# Designing a minibinder against peptidyl-tRNA hydrolase

The target is peptidyl-tRNA hydrolase from Paenibacillus naphthalenovorans.

Target sequence: MKQTDQDIVQYYAVNEQLVANPGKLAVQVAHAAATMTLHYLLNDSRYYEVFQAWLNNGQKKVVLQGPEERLRQLANEGFPSIRDAGLMENPEGFLTVVVLPPMNKKVAEERIAGLKVL

Starting binder sequence: MFPFFKPAYDFIKKLPPERRRQGEKMLDKLEKIAEKNPEHPAFYASLAAEVVRMVADGDYYFN

In silico complex, binder last:
């Protein structure tokens, strides 16, 4: 739910382990931005208006970092996510990016608690 | 149909039937959304290109 168009942000929660590899982090976020936006728009018409408002006001994106457990909590709430192939640390993969829909900054506060600006 | 969607549909039409049907479904939905939001054509064109990539690669687990 939005209150003002000026405060609408799309948040990306990235696994803090990626911070040591900024090239991989950048690629994962770029991949997530296109793919996960499609996920929201194609699967839930309730996001149409908030995406329009976000587009009209600069498409603001903020990248946050946190431990994988925090990303798993967001994914369990239903937010789409990307996993690494799992050959690095876990055969099943680990979460690298979780993408929230655009939302008012104040509405986002609870969901982004414990994450740090990259 | 938006002009920037035509190349996406043309590509999709050449894929095997299962991938073609999925890609057309996704593009049809996306185009309807874009028609209601005509002020950002480059944004929707980039998403149409991503649909093509996803379907060509078989990465459409989000539908």
């Amino acid at each position: 739910m939005k209150q003002t168009d000026q405060d609408i942000v799309q948040y990306y929660a990235v696994n803090e382990q990626l911070v040591a590899n900024p090239g991989k982090l950048a690629v994962q976020v770029a991949h997530a931005a296109a793919t996960m936006t499609l996920h929201y728009l194609l699967n839930d018409s309730r996001y149409y208006e908030v995406f329009q408002a976000w587009l009209n006001n600069g498409q603001k994106k903020v990248v946050l970092q946190g431990p994988e457990e925090r990303l798993r909590q967001l994914a369990n709430e239903g937010f789409p996510s990307i996993r690494d192939a799992g050959l690095m640390e876990n055969p099943e993969g680990f979460l690298t990016v979780v993408v929230l829909p655009p939302m008012n900054k104040k509405v986002a506060e609870e969901r982004i608690a414990g994450l740090k600006v990259l | 149909m938006f002009p920037f969607f035509k190349p996406a549909y043309d590509f999709i039409k050449k894929l095997p039937p299962e991938r073609r049907r999925q890609g057309e479904k996704m593009l049809d939905k996306l185009e309807k959304i874009a028609e209601k939001n005509p002020e950002h054509p480059a944004f929707y064109a980039s998403l149409a290109a991503e649909v093509v990539r996803m379907v060509a690669d078989g990465d459409y687990y989000f539908n």

All structures and binding effects described here are computed predictions, and none has been measured.

## K29R + Y44Q + E50S

What happens when three of the binder's helical contact residues change together? The modelled interaction gets weaker than in the parent, the best design so far. Originally, Lys29 hydrogen-bonds to the backbone of target Leu42, Tyr44 rests on target Leu55, and Glu50 meets target Ala34, Thr35 and Leu38. The variant cannot be placed reliably, and no single swap can be blamed.

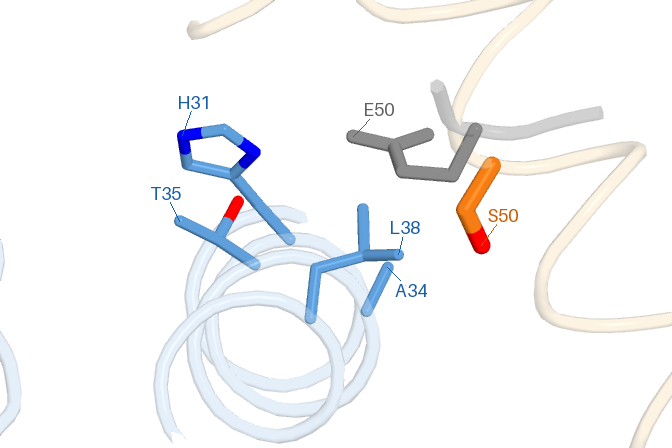
E50S, with the old side chain gray, the new one orange, and target His31, Ala34, Thr35 and Leu38 blue. Dashes in these pictures mark polar contacts in a single prediction; some don't hold up in repeat predictions, and the text doesn't count them.

## N37H + L47K + F62Y

How does a lysine in the binder's third helix fare alongside two loop swaps? This variant comes out behind in the prediction, with no dependable binding arrangement. In the parent, Asn37 touches target Gln52, Phe62 grazes target Asn43, and Leu47 sits against target Thr37 and Leu38. Burying a charge there could be costly, though the loop swaps may contribute.

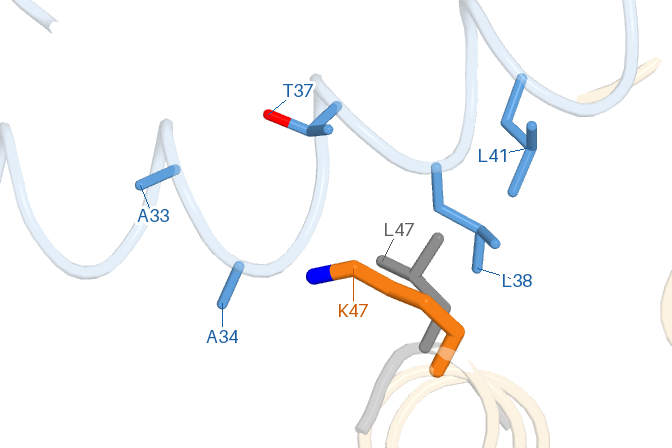
L47K beside target Ala34, Thr37, Leu38 and Leu41.

## K36F

Does an aromatic ring at position 36, in the binder's second helix, matter? The modelled interaction stays about the same. Lys36 has no consistent partner, whereas phenylalanine reaches target Tyr48. Aromatic rings often pack well together, but this contact alone earns the swap no place in the parent.

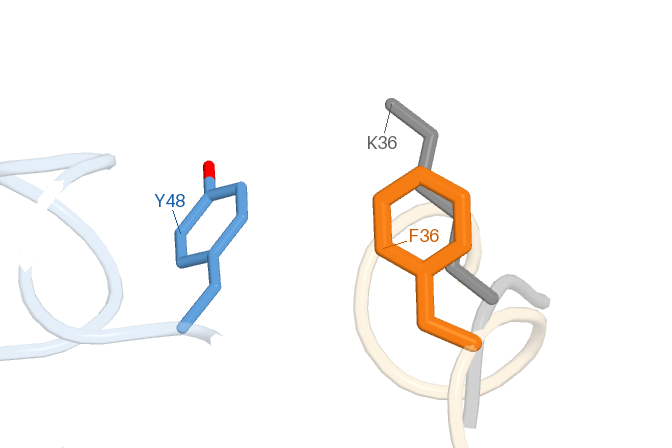
K36F beside target Tyr48.

## L47Y

What about tyrosine at binder position 47? The prediction puts it behind the parent. Leucine's fit against target Thr37 and Leu38 gives way to an uncertain placement of the binder. Together with the lysine variant, this suggests a site suited to a nonpolar side chain of modest size.

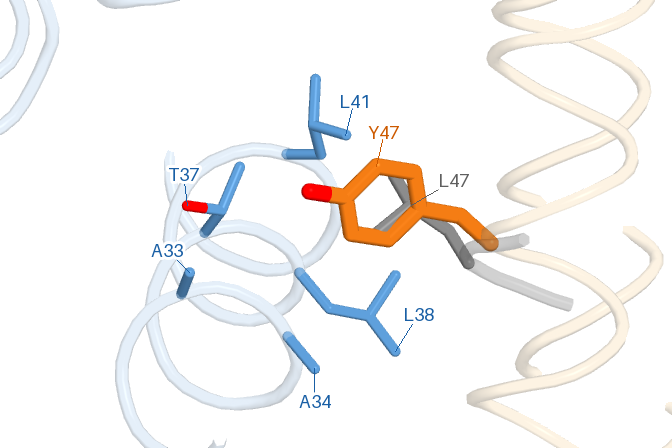
L47Y beside target Ala34, Thr37, Leu38 and Leu41.

## K29R

What does arginine at binder position 29 do alone? It comes out level in the prediction, so the parent stands. Arginine retains lysine's hydrogen bond to the backbone of target Leu42 but loses the packing against that residue.

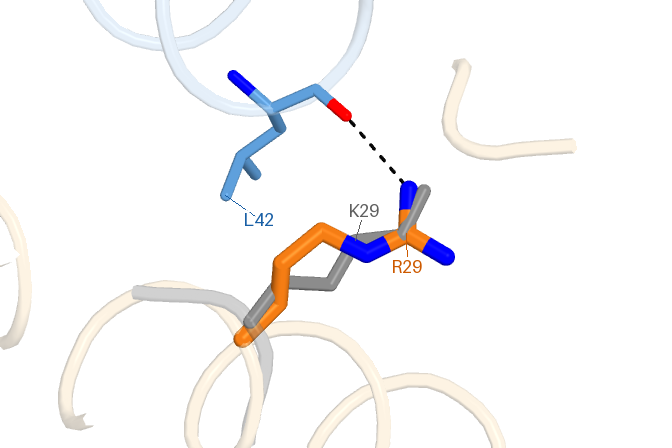
K29R beside target Leu42.

## Y44L + F62H

Can leucine and histidine stand in for these two binder aromatics? The modelled interaction weakens. Tyr44 lies against target Leu55 and Phe62 only brushes target Asn43, but the variant's position is too uncertain to reveal new contacts or separate the swaps.

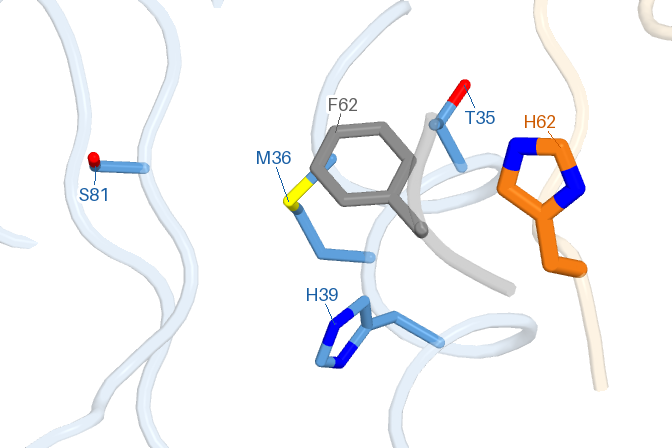
F62H, laid onto the parent's pose, near target Thr35, Met36 and His39.

## F43W

How does a larger ring fare at position 43, in the binder's third helix? The prediction shows little change, and phenylalanine stays. Tryptophan preserves the contacts with target Thr37, Trp54 and Leu55 and also reaches Leu41 and Phe51. This largely hydrophobic patch seems to have room to spare without rewarding extra bulk.

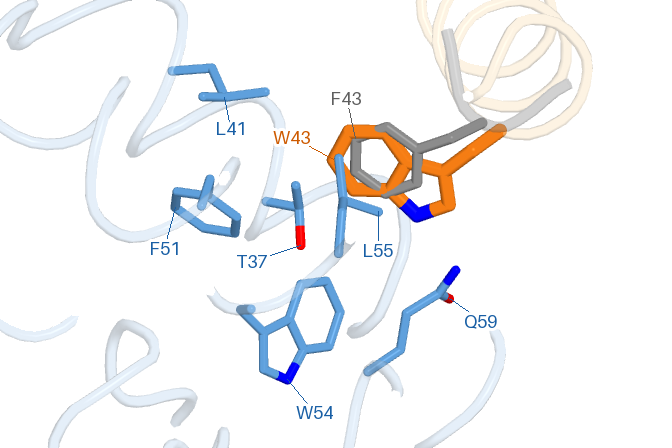
F43W among target Thr37, Leu41, Phe51, Trp54 and Leu55.

## K29M

Does binder position 29 need its charge? With methionine, the modelled interaction is essentially unchanged, and the parent keeps lysine. Methionine packs against target Leu42 but makes no hydrogen bond to its backbone, so that bond appears dispensable here.

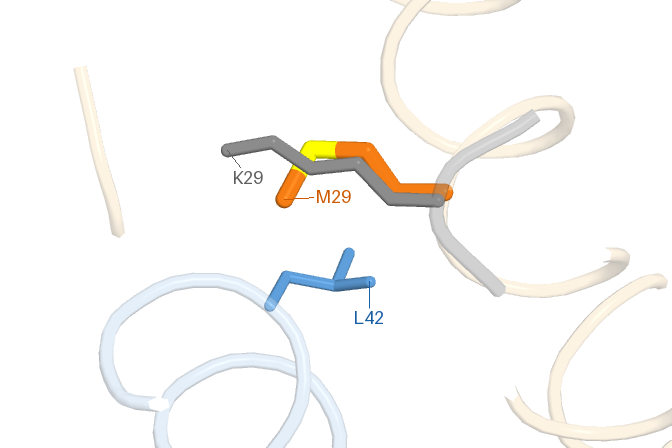
K29M beside target Leu42.

## P41I + F62L

What follows from aliphatic side chains at the start of the binder's third helix and in its tail? The variant draws level in the prediction and is not kept. Neither Pro41 nor Ile41 holds a steady contact. Leu62 settles against target Leu38, His39 and Leu42, where Phe62 only skimmed Asn43. Binder Asn37 and Glu39 gain hydrogen bonds to target Gln52, while binder Phe43 loses target Thr37. The contacts do not explain why these gains bring no advantage.

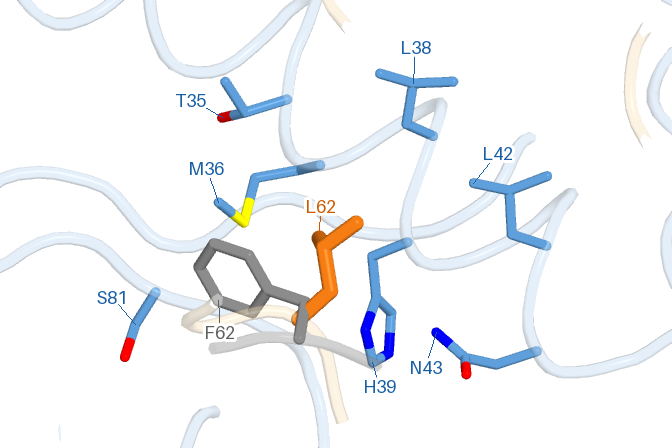
F62L near target Leu38, His39, Leu42 and Asn43.

## I33V + K36F + N37D

What if the end of the binder's second helix and the adjoining loop change together? The modelled interaction gets much stronger, and this variant becomes the parent.

The smaller Val33 keeps isoleucine's contact with target Tyr48 but releases Leu41. Phe36, replacing an unengaged lysine, spreads across target Tyr48, Glu49 and Gln52. Asp37 adds a hydrogen bond to target Gln52, which asparagine only packed against; a carboxylate is a good acceptor for glutamine's amide. Meanwhile, binder Lys29 and Glu50 lose their hydrogen bonds, and binder Tyr44 leaves target Leu55.

Since K36F alone made little difference, the gain presumably needs one or both of the other swaps, perhaps to seat the ring better.

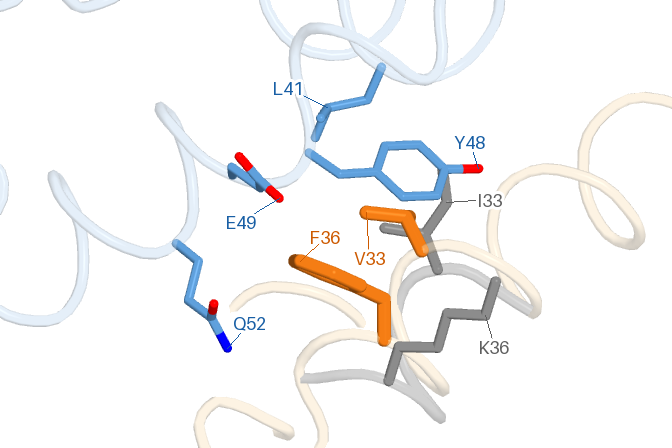
I33V and K36F beside target Leu41, Tyr48, Glu49 and Gln52.

## F36R + H40N

How do arginine at binder position 36 and asparagine in the nearby loop compare? They come out far behind in the prediction. Arg36 still touches target Tyr48 but loses Glu49 and Gln52. Asn40, like histidine, packs against target Leu55 and hydrogen-bonds to Asn56. Binder Phe43 gains target Leu41 and binder Glu50 regains its bond to target Thr35, without compensating. The lost ring at 36 is the likelier cause, though neither swap is isolated.

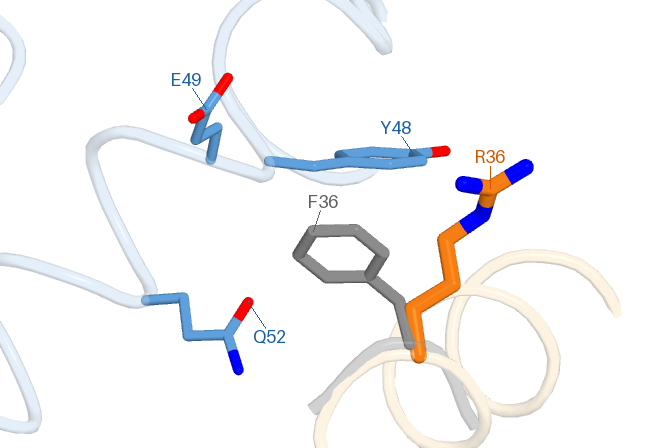
F36R beside target Tyr48, Glu49 and Gln52.

## F43L + E50Y

Can the binder's third helix give up one ring and gain another? The modelled interaction becomes much weaker, and the binder has no trustworthy placement. Leucine may underfill Phe43's site on target Thr37, Trp54 and Leu55, or tyrosine may crowd Glu50's site on target Ala34 and Leu38.

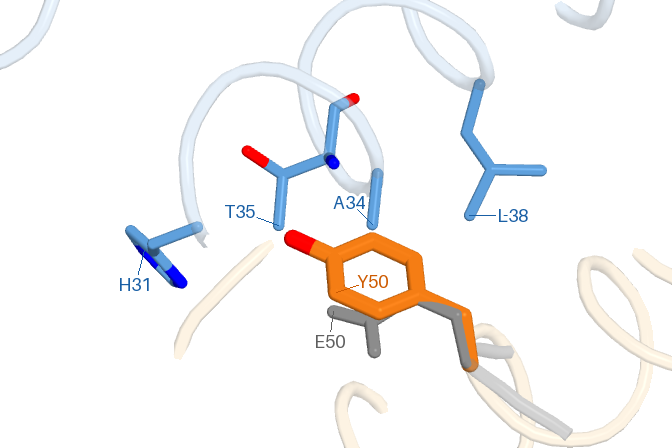
E50Y, laid onto the parent's pose, near target His31, Ala34, Thr35 and Leu38.

## K29R + D59E

What does arginine at binder position 29 do when paired with a longer acid in the tail? The pair comes out ahead in the prediction and is carried forward. Lys29 now only packs against target Leu42, and arginine restores the backbone hydrogen bond as well. Glu59 just reaches target His31, whereas Asp59 had no steady partner. K29R was neutral in the starting design, so the gain could reflect the new surroundings, Glu59, or both.

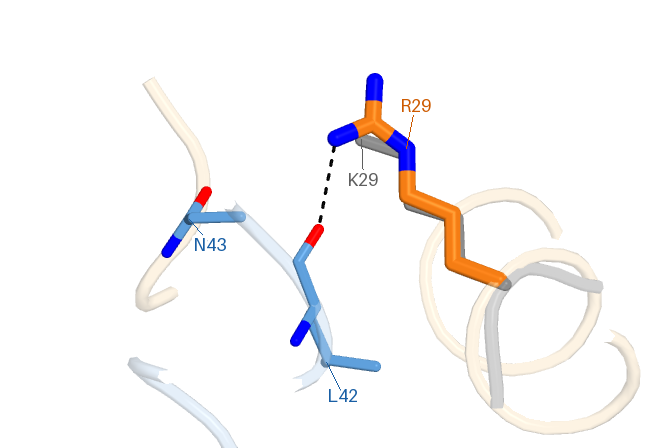
K29R beside target Leu42 and Asn43.

## V33Y + H40T + F43L

How does the binder respond to a larger residue at 33 and smaller ones at 40 and 43? It falls far behind in the prediction, with no reliable docking. The swaps disturb Val33 on target Tyr48, His40 on target Leu55 and Asn56, and Phe43 beside target Trp54. Both variants containing F43L fare badly, which hints that the ring matters, although that swap never appears alone.

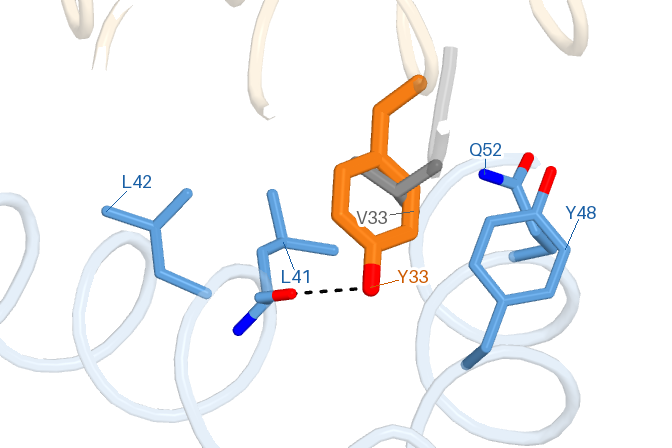
V33Y beside target Leu41, Leu42, Tyr48 and Gln52.

## Y61V

What does a small, branched side chain do in the binder's tail? The modelled interaction gets stronger, and the variant becomes the parent. Tyr61 lies on target Thr35, Met36 and His39, while valine sits against Leu38, His39 and Leu42, keeping the backbone hydrogen bond to target Asn43. Binder Val33 also gains target Leu41. The compact hydrocarbon probably nestles better against the leucines.

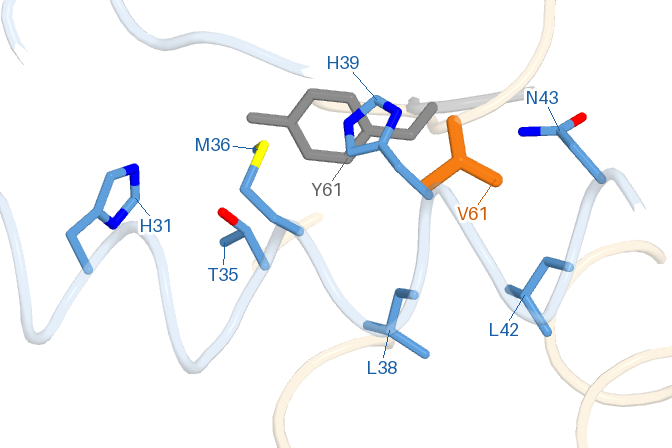
Y61V among target Thr35, Met36, Leu38, His39, Leu42 and Asn43.

## F2L + E50D + F62L

What comes of leucines near both binder ends and a shorter acid at 50? The prediction is about even, so the parent remains. Position 2 has no steady contact either way. Asp50 keeps target Ala34 but loses Thr35 and Leu38, and Leu62 packs against target Leu42, which phenylalanine only grazed. Elsewhere, binder Leu30, Met54 and Glu59 gain contacts while Val33, Phe43 and Val61 lose some, so the changes may cancel.

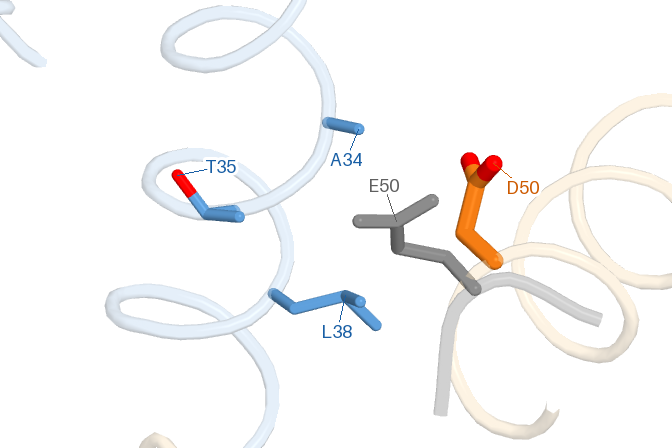
E50D beside target Ala34, Thr35 and Leu38.

## F62Y

Does adding a hydroxyl to binder Phe62 matter? The modelled interaction gets weaker. Tyrosine still brushes target Asn43 but no longer Leu42. Binder Leu30 gains target Leu38, and binder Phe43 loses target Thr37. These small shifts do not clearly explain the decline.

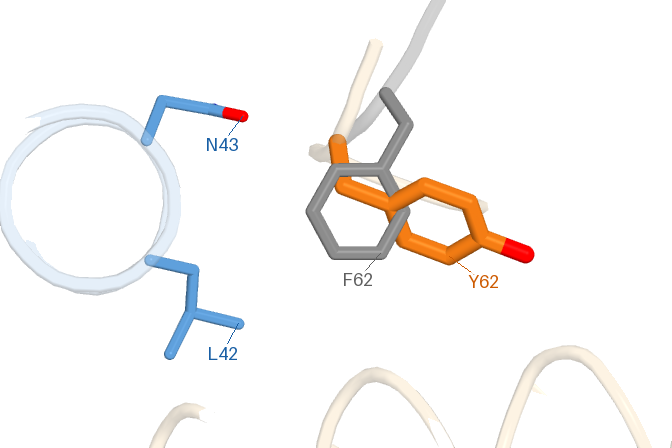
F62Y beside target Leu42 and Asn43.

## V61L

What about a slightly longer side chain at binder position 61? Leucine comes out behind in the prediction. It covers the same target residues as valine, Leu38, His39 and Leu42, but the backbone hydrogen bond to target Asn43 disappears. Tyrosine kept that bond, so size alone is an unlikely explanation; leucine's shape may displace the tail.

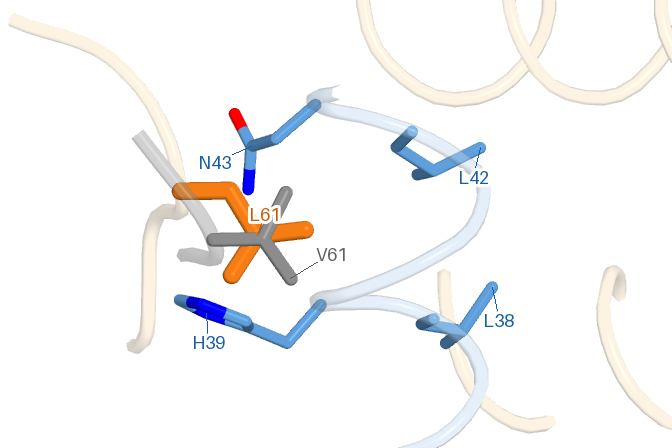
V61L beside target Leu38, His39, Leu42 and Asn43.

## What this target wants from a binder

The best design carries K29R + I33V + K36F + N37D + D59E + Y61V. It comes out far ahead of the start in the prediction, with a confidently modelled interface.

Final binder sequence: MFPFFKPAYDFIKKLPPERRRQGEKMLDRLEKVAEFDPEHPAFYASLAAEVVRMVADGEYVFN

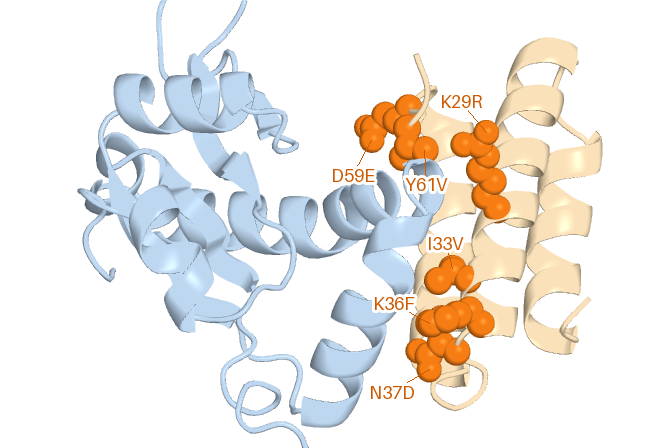
The final complex, with the target pale blue, the binder pale orange, and side chains that differ from the start as orange spheres.

The predictions favor nonpolar cover for target Leu38 and Leu42, supplied by binder Met26, Leu30, Leu47, Val51 and Val61. Valine suits position 61 best of those tried, pairing compact packing with a backbone hydrogen bond to target Asn43. Around target Tyr48 and Gln52, they favor Val33, Phe36 and Asp37 as a group. An aromatic residue at binder position 43 suits target Trp54 and Leu55, with binder His40 bonding to target Asn56 nearby. Binder position 29 is tolerant, though arginine together with Glu59 is preferred.

The predictions argue against tyrosine at binder positions 47 and 62 and leucine at 61. Lysine at 47, arginine at 36, leucine at 43 and tyrosine at 33 or 50 are also suspect, on evidence from combined swaps only. Extra contacts alone do not guarantee a stronger modelled interaction.